Client: Which surface of the target does the binder cover?

Consultant: The nanobody lies across a helix and the neighbouring strands and loops of a glutaredoxin-like protein from Streptomyces. All structures here, and all verdicts on whether binding improves, weakens or holds, are computed rather than measured.

Client: Here are the sequences, numbered sequentially rather than by an antibody scheme.

Target: MQGTLTMYSTTWCGYCRRLKSQLDREGISYVEINIEEDPQSAAFVEKANNGNQTVPTVLVVPPNGGENIVMTNPSLAQVKQALAI

Starting nanobody: EVQLVESGGGLVQAGGSLRLSCAASGFTVSRNVMTWYRQAPGKEREWVAAIITSSFIVYADSVKGRFTISRDNSKNTVYLQMNSLKPEDTAVYYCNVKITLTPSEPYKYWGQGTQVTVSS

Modelled complex:
Amino acid sequence: MQGTLTMYSTTWCGYCRRLKSQLDREGISYVEINIEEDPQSAAFVEKANNGNQTVPTVLVVPPNGGENIVMTNPSLAQVKQALAI
Amino acid sequence: EVQLVESGGGLVQAGGSLRLSCAASGFTVSRNVMTWYRQAPGKEREWVAAIITSSFIVYADSVKGRFTISRDNSKNTVYLQMNSLKPEDTAVYYCNVKITLTPSEPYKYWGQGTQVTVSS
């Protein structure tokens, strides 16, 4: 079962653009959700970040059927480790 | 094929309770973000509750403390327990999945909705 990656972002987020560039270079697929356009996702990011809408925040569904993983401003290495790749 | 089927709506007096169900097929509810939305006549669709992980759940301020989202992975079904209902909760309720296997269209999949009517 393949792992999946969702990135919560904004259009002006420099860290988000850097992580996306790294993911694109590695050929790693992801869904991007712009929290400025999705109030439910903004509320999730806010709760994940102690009341702040800190981006990028990522959600990883691991390939092994474990619990989903939420990470704030992760490195590419952390994302790859969570995806088991 | 992805399908979402809501049920459990009806007419209830203010202060009452209802439990909505969203039966899912074509994907696994525990591996996706599941969100309940509602739409009252003449208003935009608004989010109500979402379950991101088994321990990571968010609610809109208007329903916090009254509504509880949950899921039963063995039945591939998401629930919305609605307590202390108010007339302003009257709406069609929809469930939604943001499927990560379709990156360009994360908002594509909705159920047909179930009507909840709260009388005073």

Each candidate modifies the reference, meaning the best design so far. What do V33A in CDR1 and T100M in CDR3 do?

Consultant: Predicted affinity falls sharply. Binder Val33 only grazes the target, and alanine makes no lasting contact. Binder Thr100 hydrogen-bonds to target Thr4 and rests on Thr4 and Val31, whereas methionine, lacking a hydroxyl, keeps only Val31. Either substitution could be responsible.

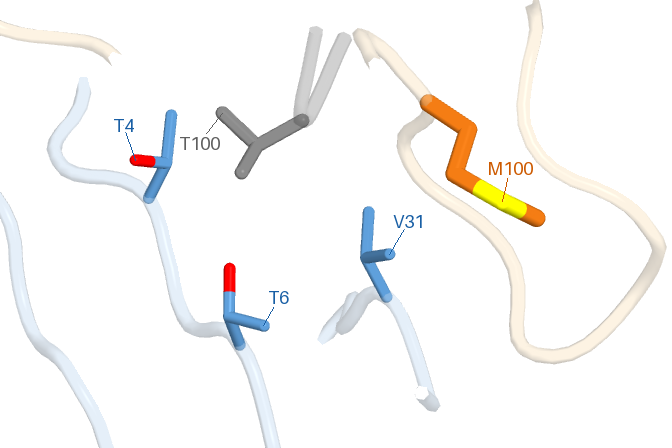
T100M near target Thr4, Thr6 and Val31, with the old side chain gray, the new one orange and target residues blue. In every panel, a dashed line is a polar contact in that particular model; the description keeps to bonds found in a majority of the models.

Client: What about I52V in CDR2 with T100R?

Consultant: This candidate ranks worse. Valine preserves binder Ile52's contacts with target Phe44, Leu59 and Asn68. Arginine gives up the hydrogen bond to target Thr4 and the contact with Val31, so a long, charged side chain may suit this strand surface poorly.

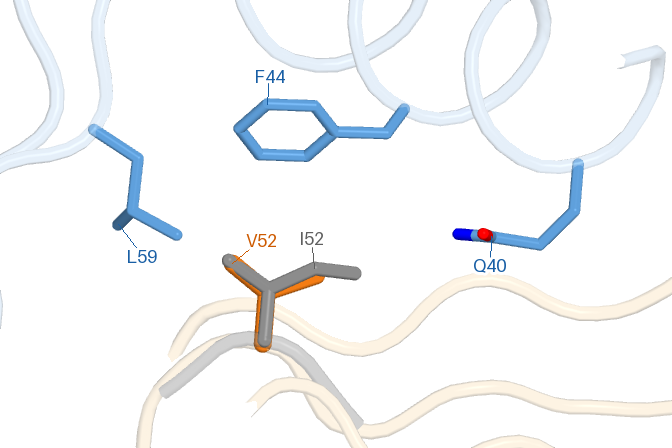
I52V beside target Gln40, Phe44 and Leu59.

Client: And R31G in CDR1 with S54N in CDR2?

Consultant: A large predicted loss, with no reliable binding pose. In the reference, binder Arg31 lies against target Met1 and Val61 and hydrogen-bonds to the backbone of Gln2 and Pro62, which glycine cannot reproduce. Binder Ser54's hydrogen bond to target Glu67 may also suffer.

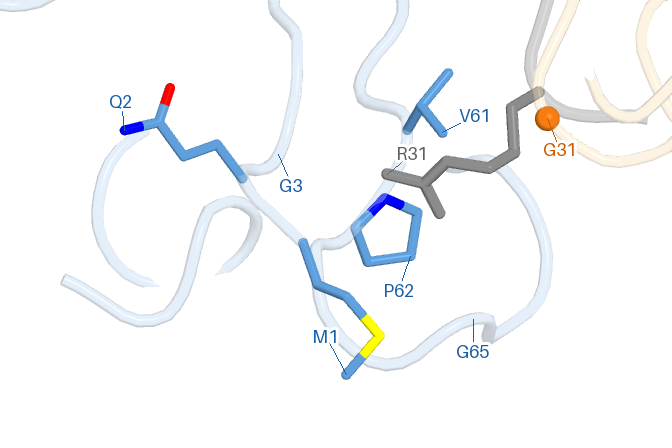
R31G with target Met1, Gln2, Gly3, Val61, Pro62 and Gly65.

Client: How do K98R and P106L, both in CDR3, fare?

Consultant: They are expected to enhance affinity, and the candidate becomes the reference. Binder Lys98 touches target Ile33 and hydrogen-bonds to Gln40; arginine instead forms a salt bridge with Asp38 and a hydrogen bond to Ser41. Leucine keeps proline's contact with target Val31 and adds Ile33. Matching charge to charge and hydrocarbon to hydrocarbon plausibly outweighs losing binder Tyr107's hydrogen bond to target Asp38.

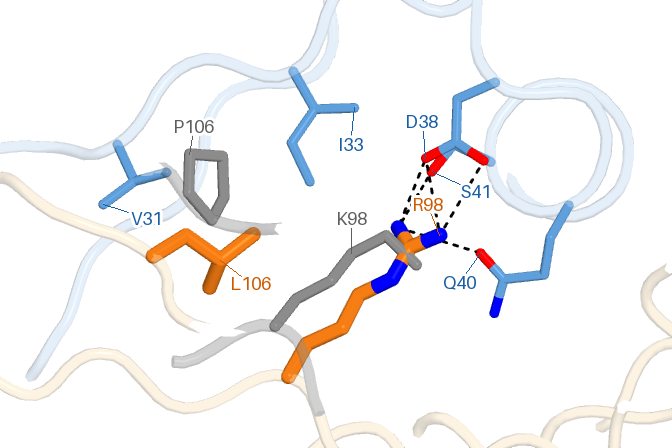
K98R and P106L with target Val31, Ile33, Asp38, Gln40 and Ser41.

Client: What happens with T53P and I57V in CDR2?

Consultant: The candidate underperforms badly in silico and has no dependable pose. In the reference, binder Thr53 rests on target Asn68, and Ile57's backbone hydrogen-bonds to target Lys47. Valine retains those backbone atoms, while proline restricts the chain and might distort the loop.

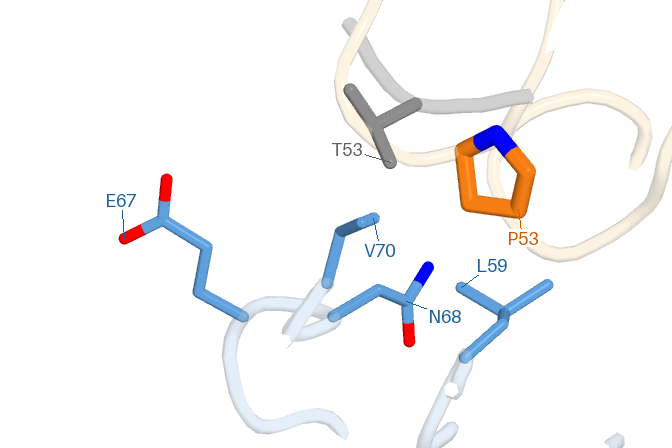
T53P near target Leu59, Glu67, Asn68 and Val70.

Client: And A50L in CDR2 with R98A?

Consultant: Predicted affinity drops steeply. Leucine touches target Gln40 as binder Ala50 does, but alanine at 98 loses arginine's links to target Asp38 and Ser41. CDR2's hydrogen bonds to target Glu67 and Lys47 also vanish, suggesting a wider disturbance.

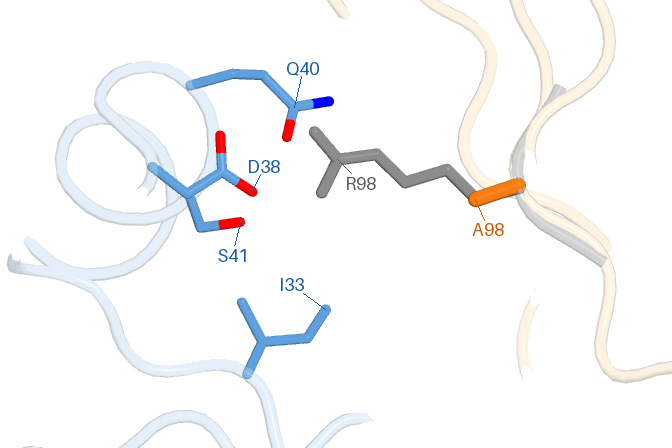
R98A with target Ile33, Asp38, Gln40 and Ser41.

Client: What about A50P and F56M in CDR2?

Consultant: This pair outperforms the reference in silico and is carried forward. Proline keeps alanine's contact with target Gln40. Methionine, like phenylalanine, covers target Phe44, Lys47 and Ala48, though it leaves Val70. Binder Thr35 and Tyr37 now engage target Gln40, and binder Ser30's backbone hydrogen-bonds to target Asn68. The nanobody may seat better, though neither substitution can be credited alone.

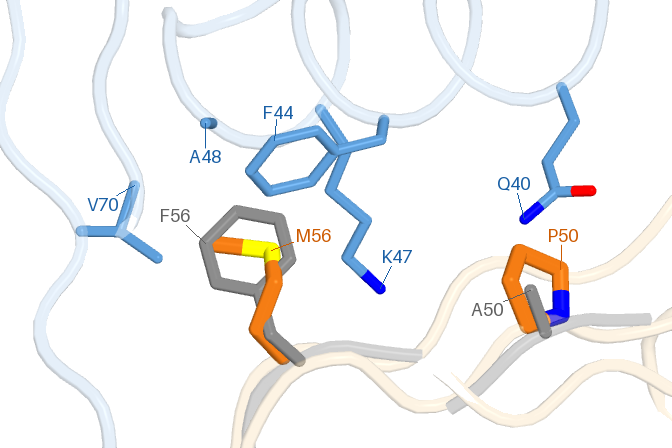
F56M and A50P with target Gln40, Phe44, Lys47, Ala48 and Val70.

Client: How about S30F in CDR1 and V58H in CDR2?

Consultant: They rank far worse. Phenylalanine touches target Gly66 and Glu67, but binder Ser30's backbone bond to target Asn68 disappears. Histidine keeps valine's contacts with target Ala43 and Lys47 yet loses Phe44, and binder Ile57's bond to Lys47 breaks. A polar ring may fit this helix face less well than compact valine.

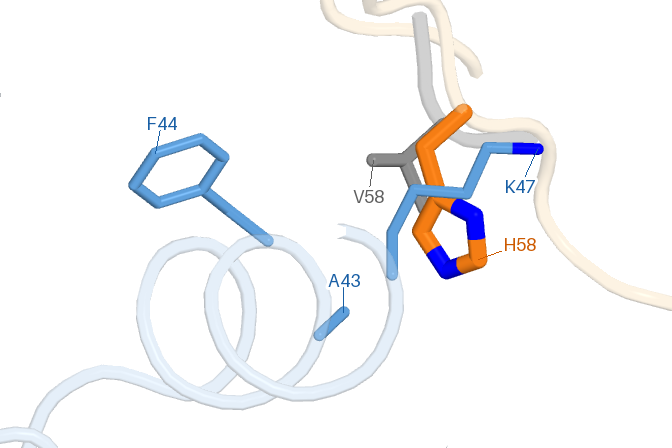
V58H against target Ala43, Phe44 and Lys47.

Client: What do R31M and R98T give?

Consultant: A severe predicted loss, without a trustworthy pose. Methionine cannot copy binder Arg31's hydrogen bonding to the target backbone, and neutral threonine cannot replace binder Arg98's salt bridge with target Asp38. Both could contribute.

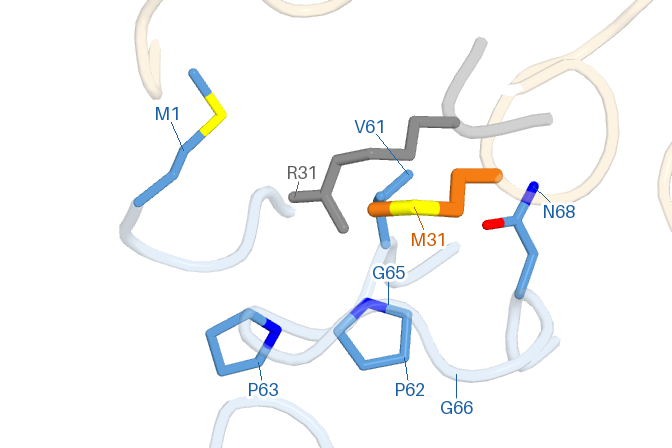
R31M with target Met1, Val61, Pro62, Pro63, Gly65, Gly66 and Asn68.

Client: And T100P with S104N in CDR3?

Consultant: Predicted affinity rises, making this the reference. Binder Thr100 by now touches only target Thr4, while proline covers Val31 too. Binder Ser104 merely brushes the target, whereas asparagine hydrogen-bonds to the backbone of target Tyr30. A compact, rigid ring and a longer polar side chain may together settle CDR3 against the strand.

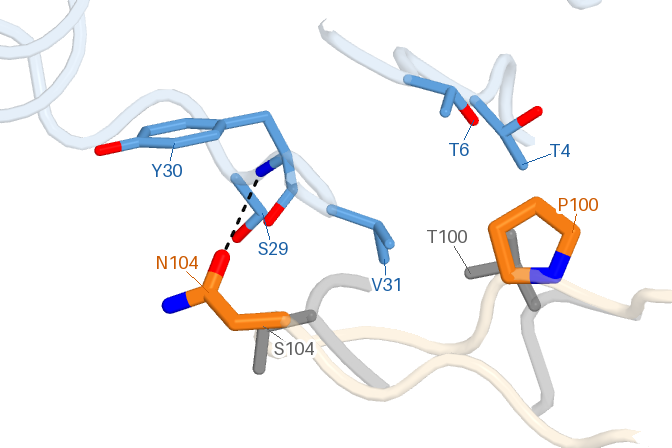
T100P and S104N with target Thr4, Thr6, Ser29, Tyr30 and Val31.

Client: What about P103F and E105L in CDR3?

Consultant: Predicted affinity is essentially unchanged, so the reference stays. Binder Pro103 skims target Ser29, and phenylalanine hydrogen-bonds to it through the backbone. Leucine, like glutamate, hardly reaches target Val31. Both side chains seem peripheral, so extra hydrophobic surface probably has little to bury against.

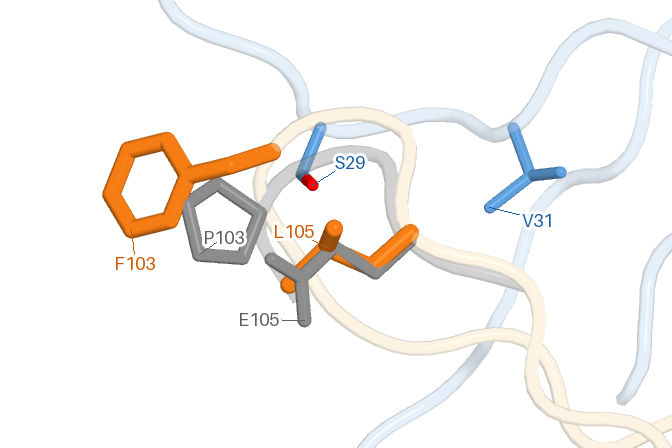
P103F and E105L near target Ser29 and Val31.

Client: How do T53Y and M56T in CDR2 compare?

Consultant: They are expected to reduce affinity greatly, and no convincing pose emerges. Tyrosine may crowd the spot where binder Thr53 meets target Asn68. Threonine may be too short and polar to replace binder Met56 across target Phe44, Lys47 and Ala48.

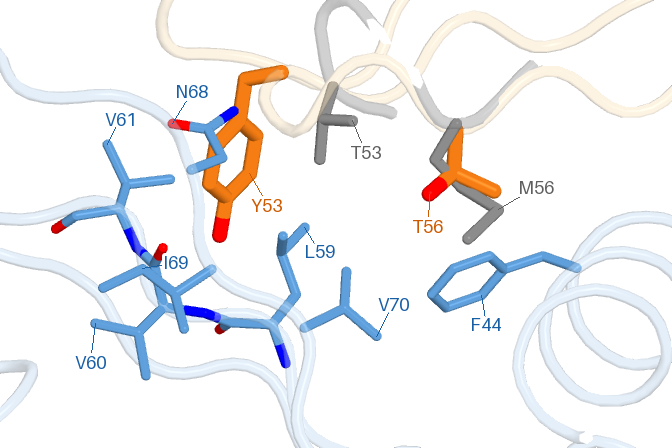
T53Y and M56T laid onto the earlier design's pose, with target Phe44, Leu59, Val60, Val61, Asn68, Ile69 and Val70.

Client: And P50H with R98Q?

Consultant: The candidate ranks far worse, with its placement uncertain. Glutamine can hydrogen-bond but lacks the charge binder Arg98 offers target Asp38. Binder Pro50 now scarcely meets target Gln40, and histidine may be too bulky there.

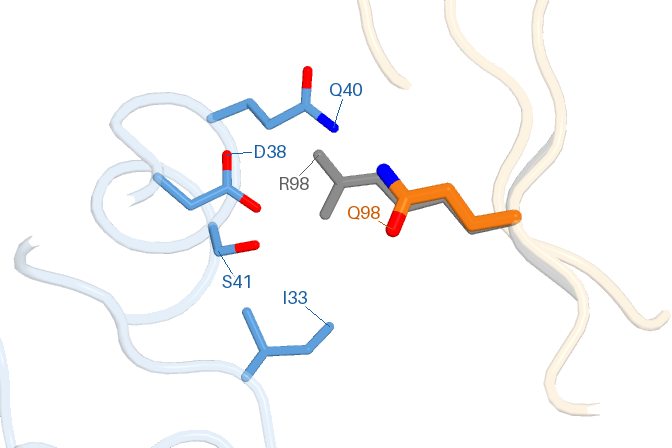
R98Q with target Ile33, Asp38, Gln40 and Ser41.

Client: What comes of T35N in CDR1 with S54I?

Consultant: Predicted affinity falls heavily, and the pose is unresolved. In the reference, binder Thr35 both nestles against and hydrogen-bonds to target Gln40, a geometry asparagine may miss. Isoleucine has no hydroxyl to replace binder Ser54's bond to target Glu67.

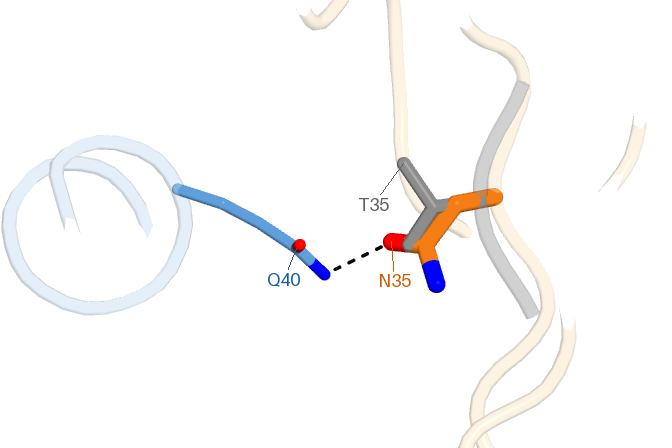
T35N beside target Gln40.

Client: How about T53K with P103A?

Consultant: It underperforms in silico. Lysine keeps threonine's contact with target Asn68 and adds a hydrogen bond to its backbone, but binder Ser54 and Ile57 lose their bonds to target Glu67 and Lys47. Alanine, like binder Pro103, stays marginal. The new bond may come at the cost of shifting CDR2.

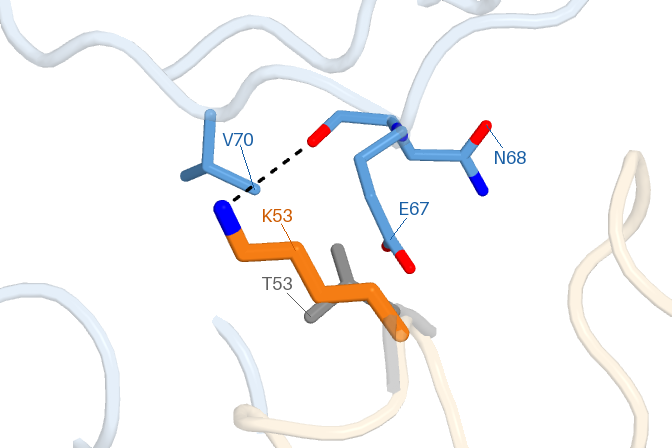
T53K near target Glu67, Asn68 and Val70.

Client: And R31V with I52L?

Consultant: A major predicted loss, with no credible pose. Valine lacks binder Arg31's reach and its hydrogen-bond donors for the target backbone. Leucine stays hydrophobic but branches differently from binder Ile52, which may alter the fit against target Phe44 and Leu59.

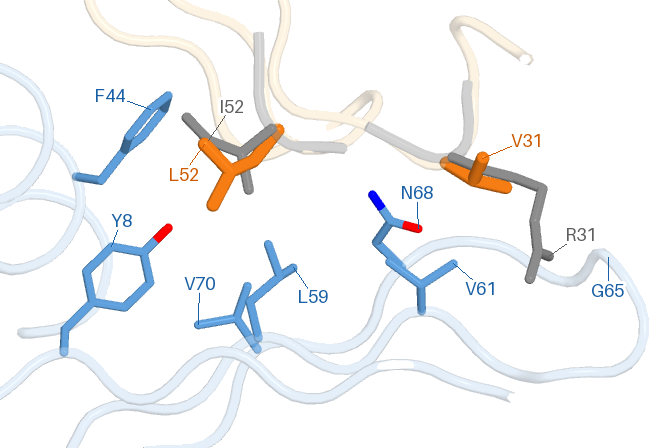
R31V and I52L with target Tyr8, Phe44, Leu59, Val61, Gly65, Asn68 and Val70.

Client: What about V33G with P100L?

Consultant: They rank much worse. Leucine retains proline's contacts with target Thr4 and Val31, while glycine loses valine's light touch on target Tyr8, Gln40 and Leu59. Binder Ser30 and Arg31 lose hydrogen bonds to target Asn68 and Gln2. The direct contacts explain little; perhaps binder Val33 supports CDR1's shape.

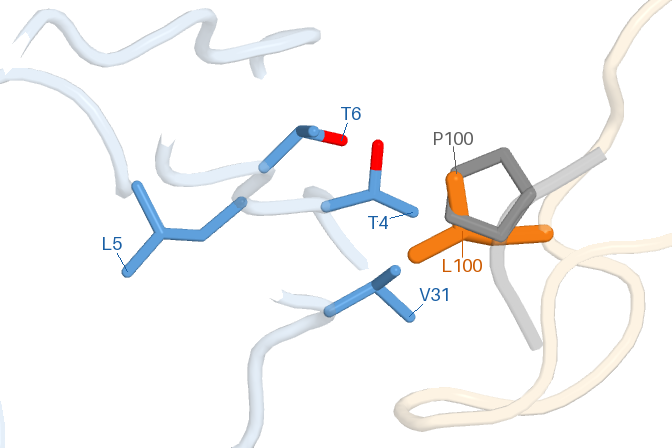
P100L with target Thr4, Leu5, Thr6 and Val31.

Client: And T35Y with P100H?

Consultant: Predicted affinity falls a long way. Histidine keeps proline's contacts and adds a hydrogen bond to target Thr6. Tyrosine still touches target Gln40 but loses threonine's hydrogen bond, and CDR1's bonds to target Asn68 and Gln2 go too. The larger rings may push the nanobody out of position.

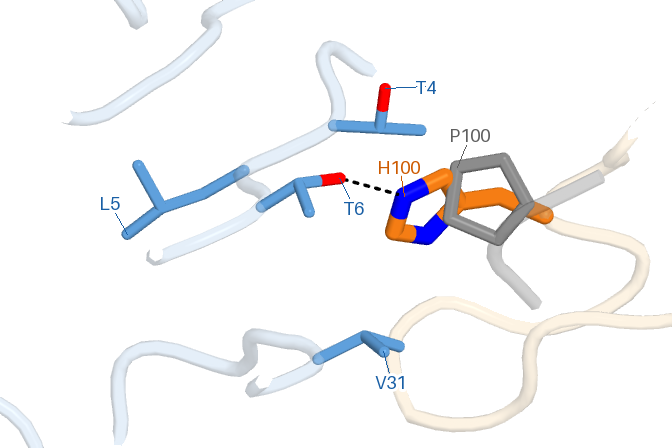
P100H with target Thr4, Leu5, Thr6 and Val31.

Client: Which design comes out best overall?

Consultant: The one carrying A50P, F56M, K98R, T100P, S104N and P106L. It ranks far better than the start, and its interface is predicted with confidence.

Final nanobody: EVQLVESGGGLVQAGGSLRLSCAASGFTVSRNVMTWYRQAPGKEREWVAPIITSSMIVYADSVKGRFTISRDNSKNTVYLQMNSLKPEDTAVYYCNVRIPLTPNELYKYWGQGTQVTVSS

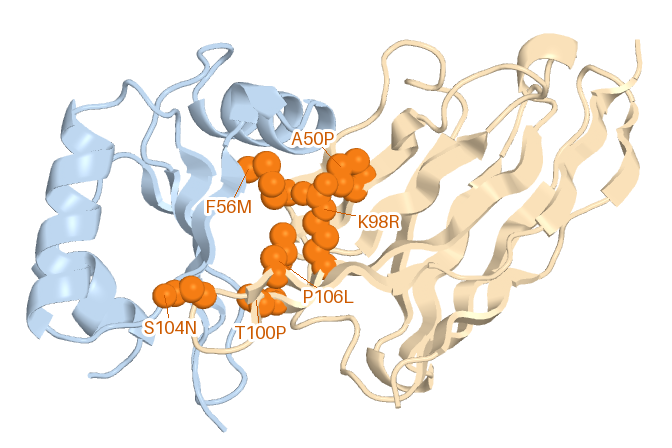
The whole final complex, target pale blue and binder pale orange, with side chains that differ from the start as orange spheres.

Client: So what does this target want from a binder?

Consultant: The predictions favor a hydrophobic cover for the target's helix and adjoining strand: binder Trp47, Ile52, Met56 and Val58, spread over target Pro39, Ala43, Phe44, Lys47, Ala48 and Leu59. Along target Thr4, Val31 and Ile33, they favor compact Pro100 and aliphatic Leu106 on the binder.

Around these, they favor well-placed polar groups. Binder Arg98 pairs with target Asp38 and Ser41, while binder Arg31 reaches the backbone of target Gln2 and Pro62. Binder Thr35 and Tyr37 hydrogen-bond to target Gln40, binder Ser54 to target Glu67, and binder Asn104 to the backbone of target Tyr30.

They disfavor replacing either arginine, shrinking binder Val33, exchanging binder Thr53, or putting large side chains at binder positions 35, 50 and 100, while 103 and 105 appear tolerant. Because the substitutions come in pairs, each single-position preference is an inference. Above all, the predictions discourage gaining a local contact at the expense of the hydrogen bonds that hold CDR1 and CDR2 on the target.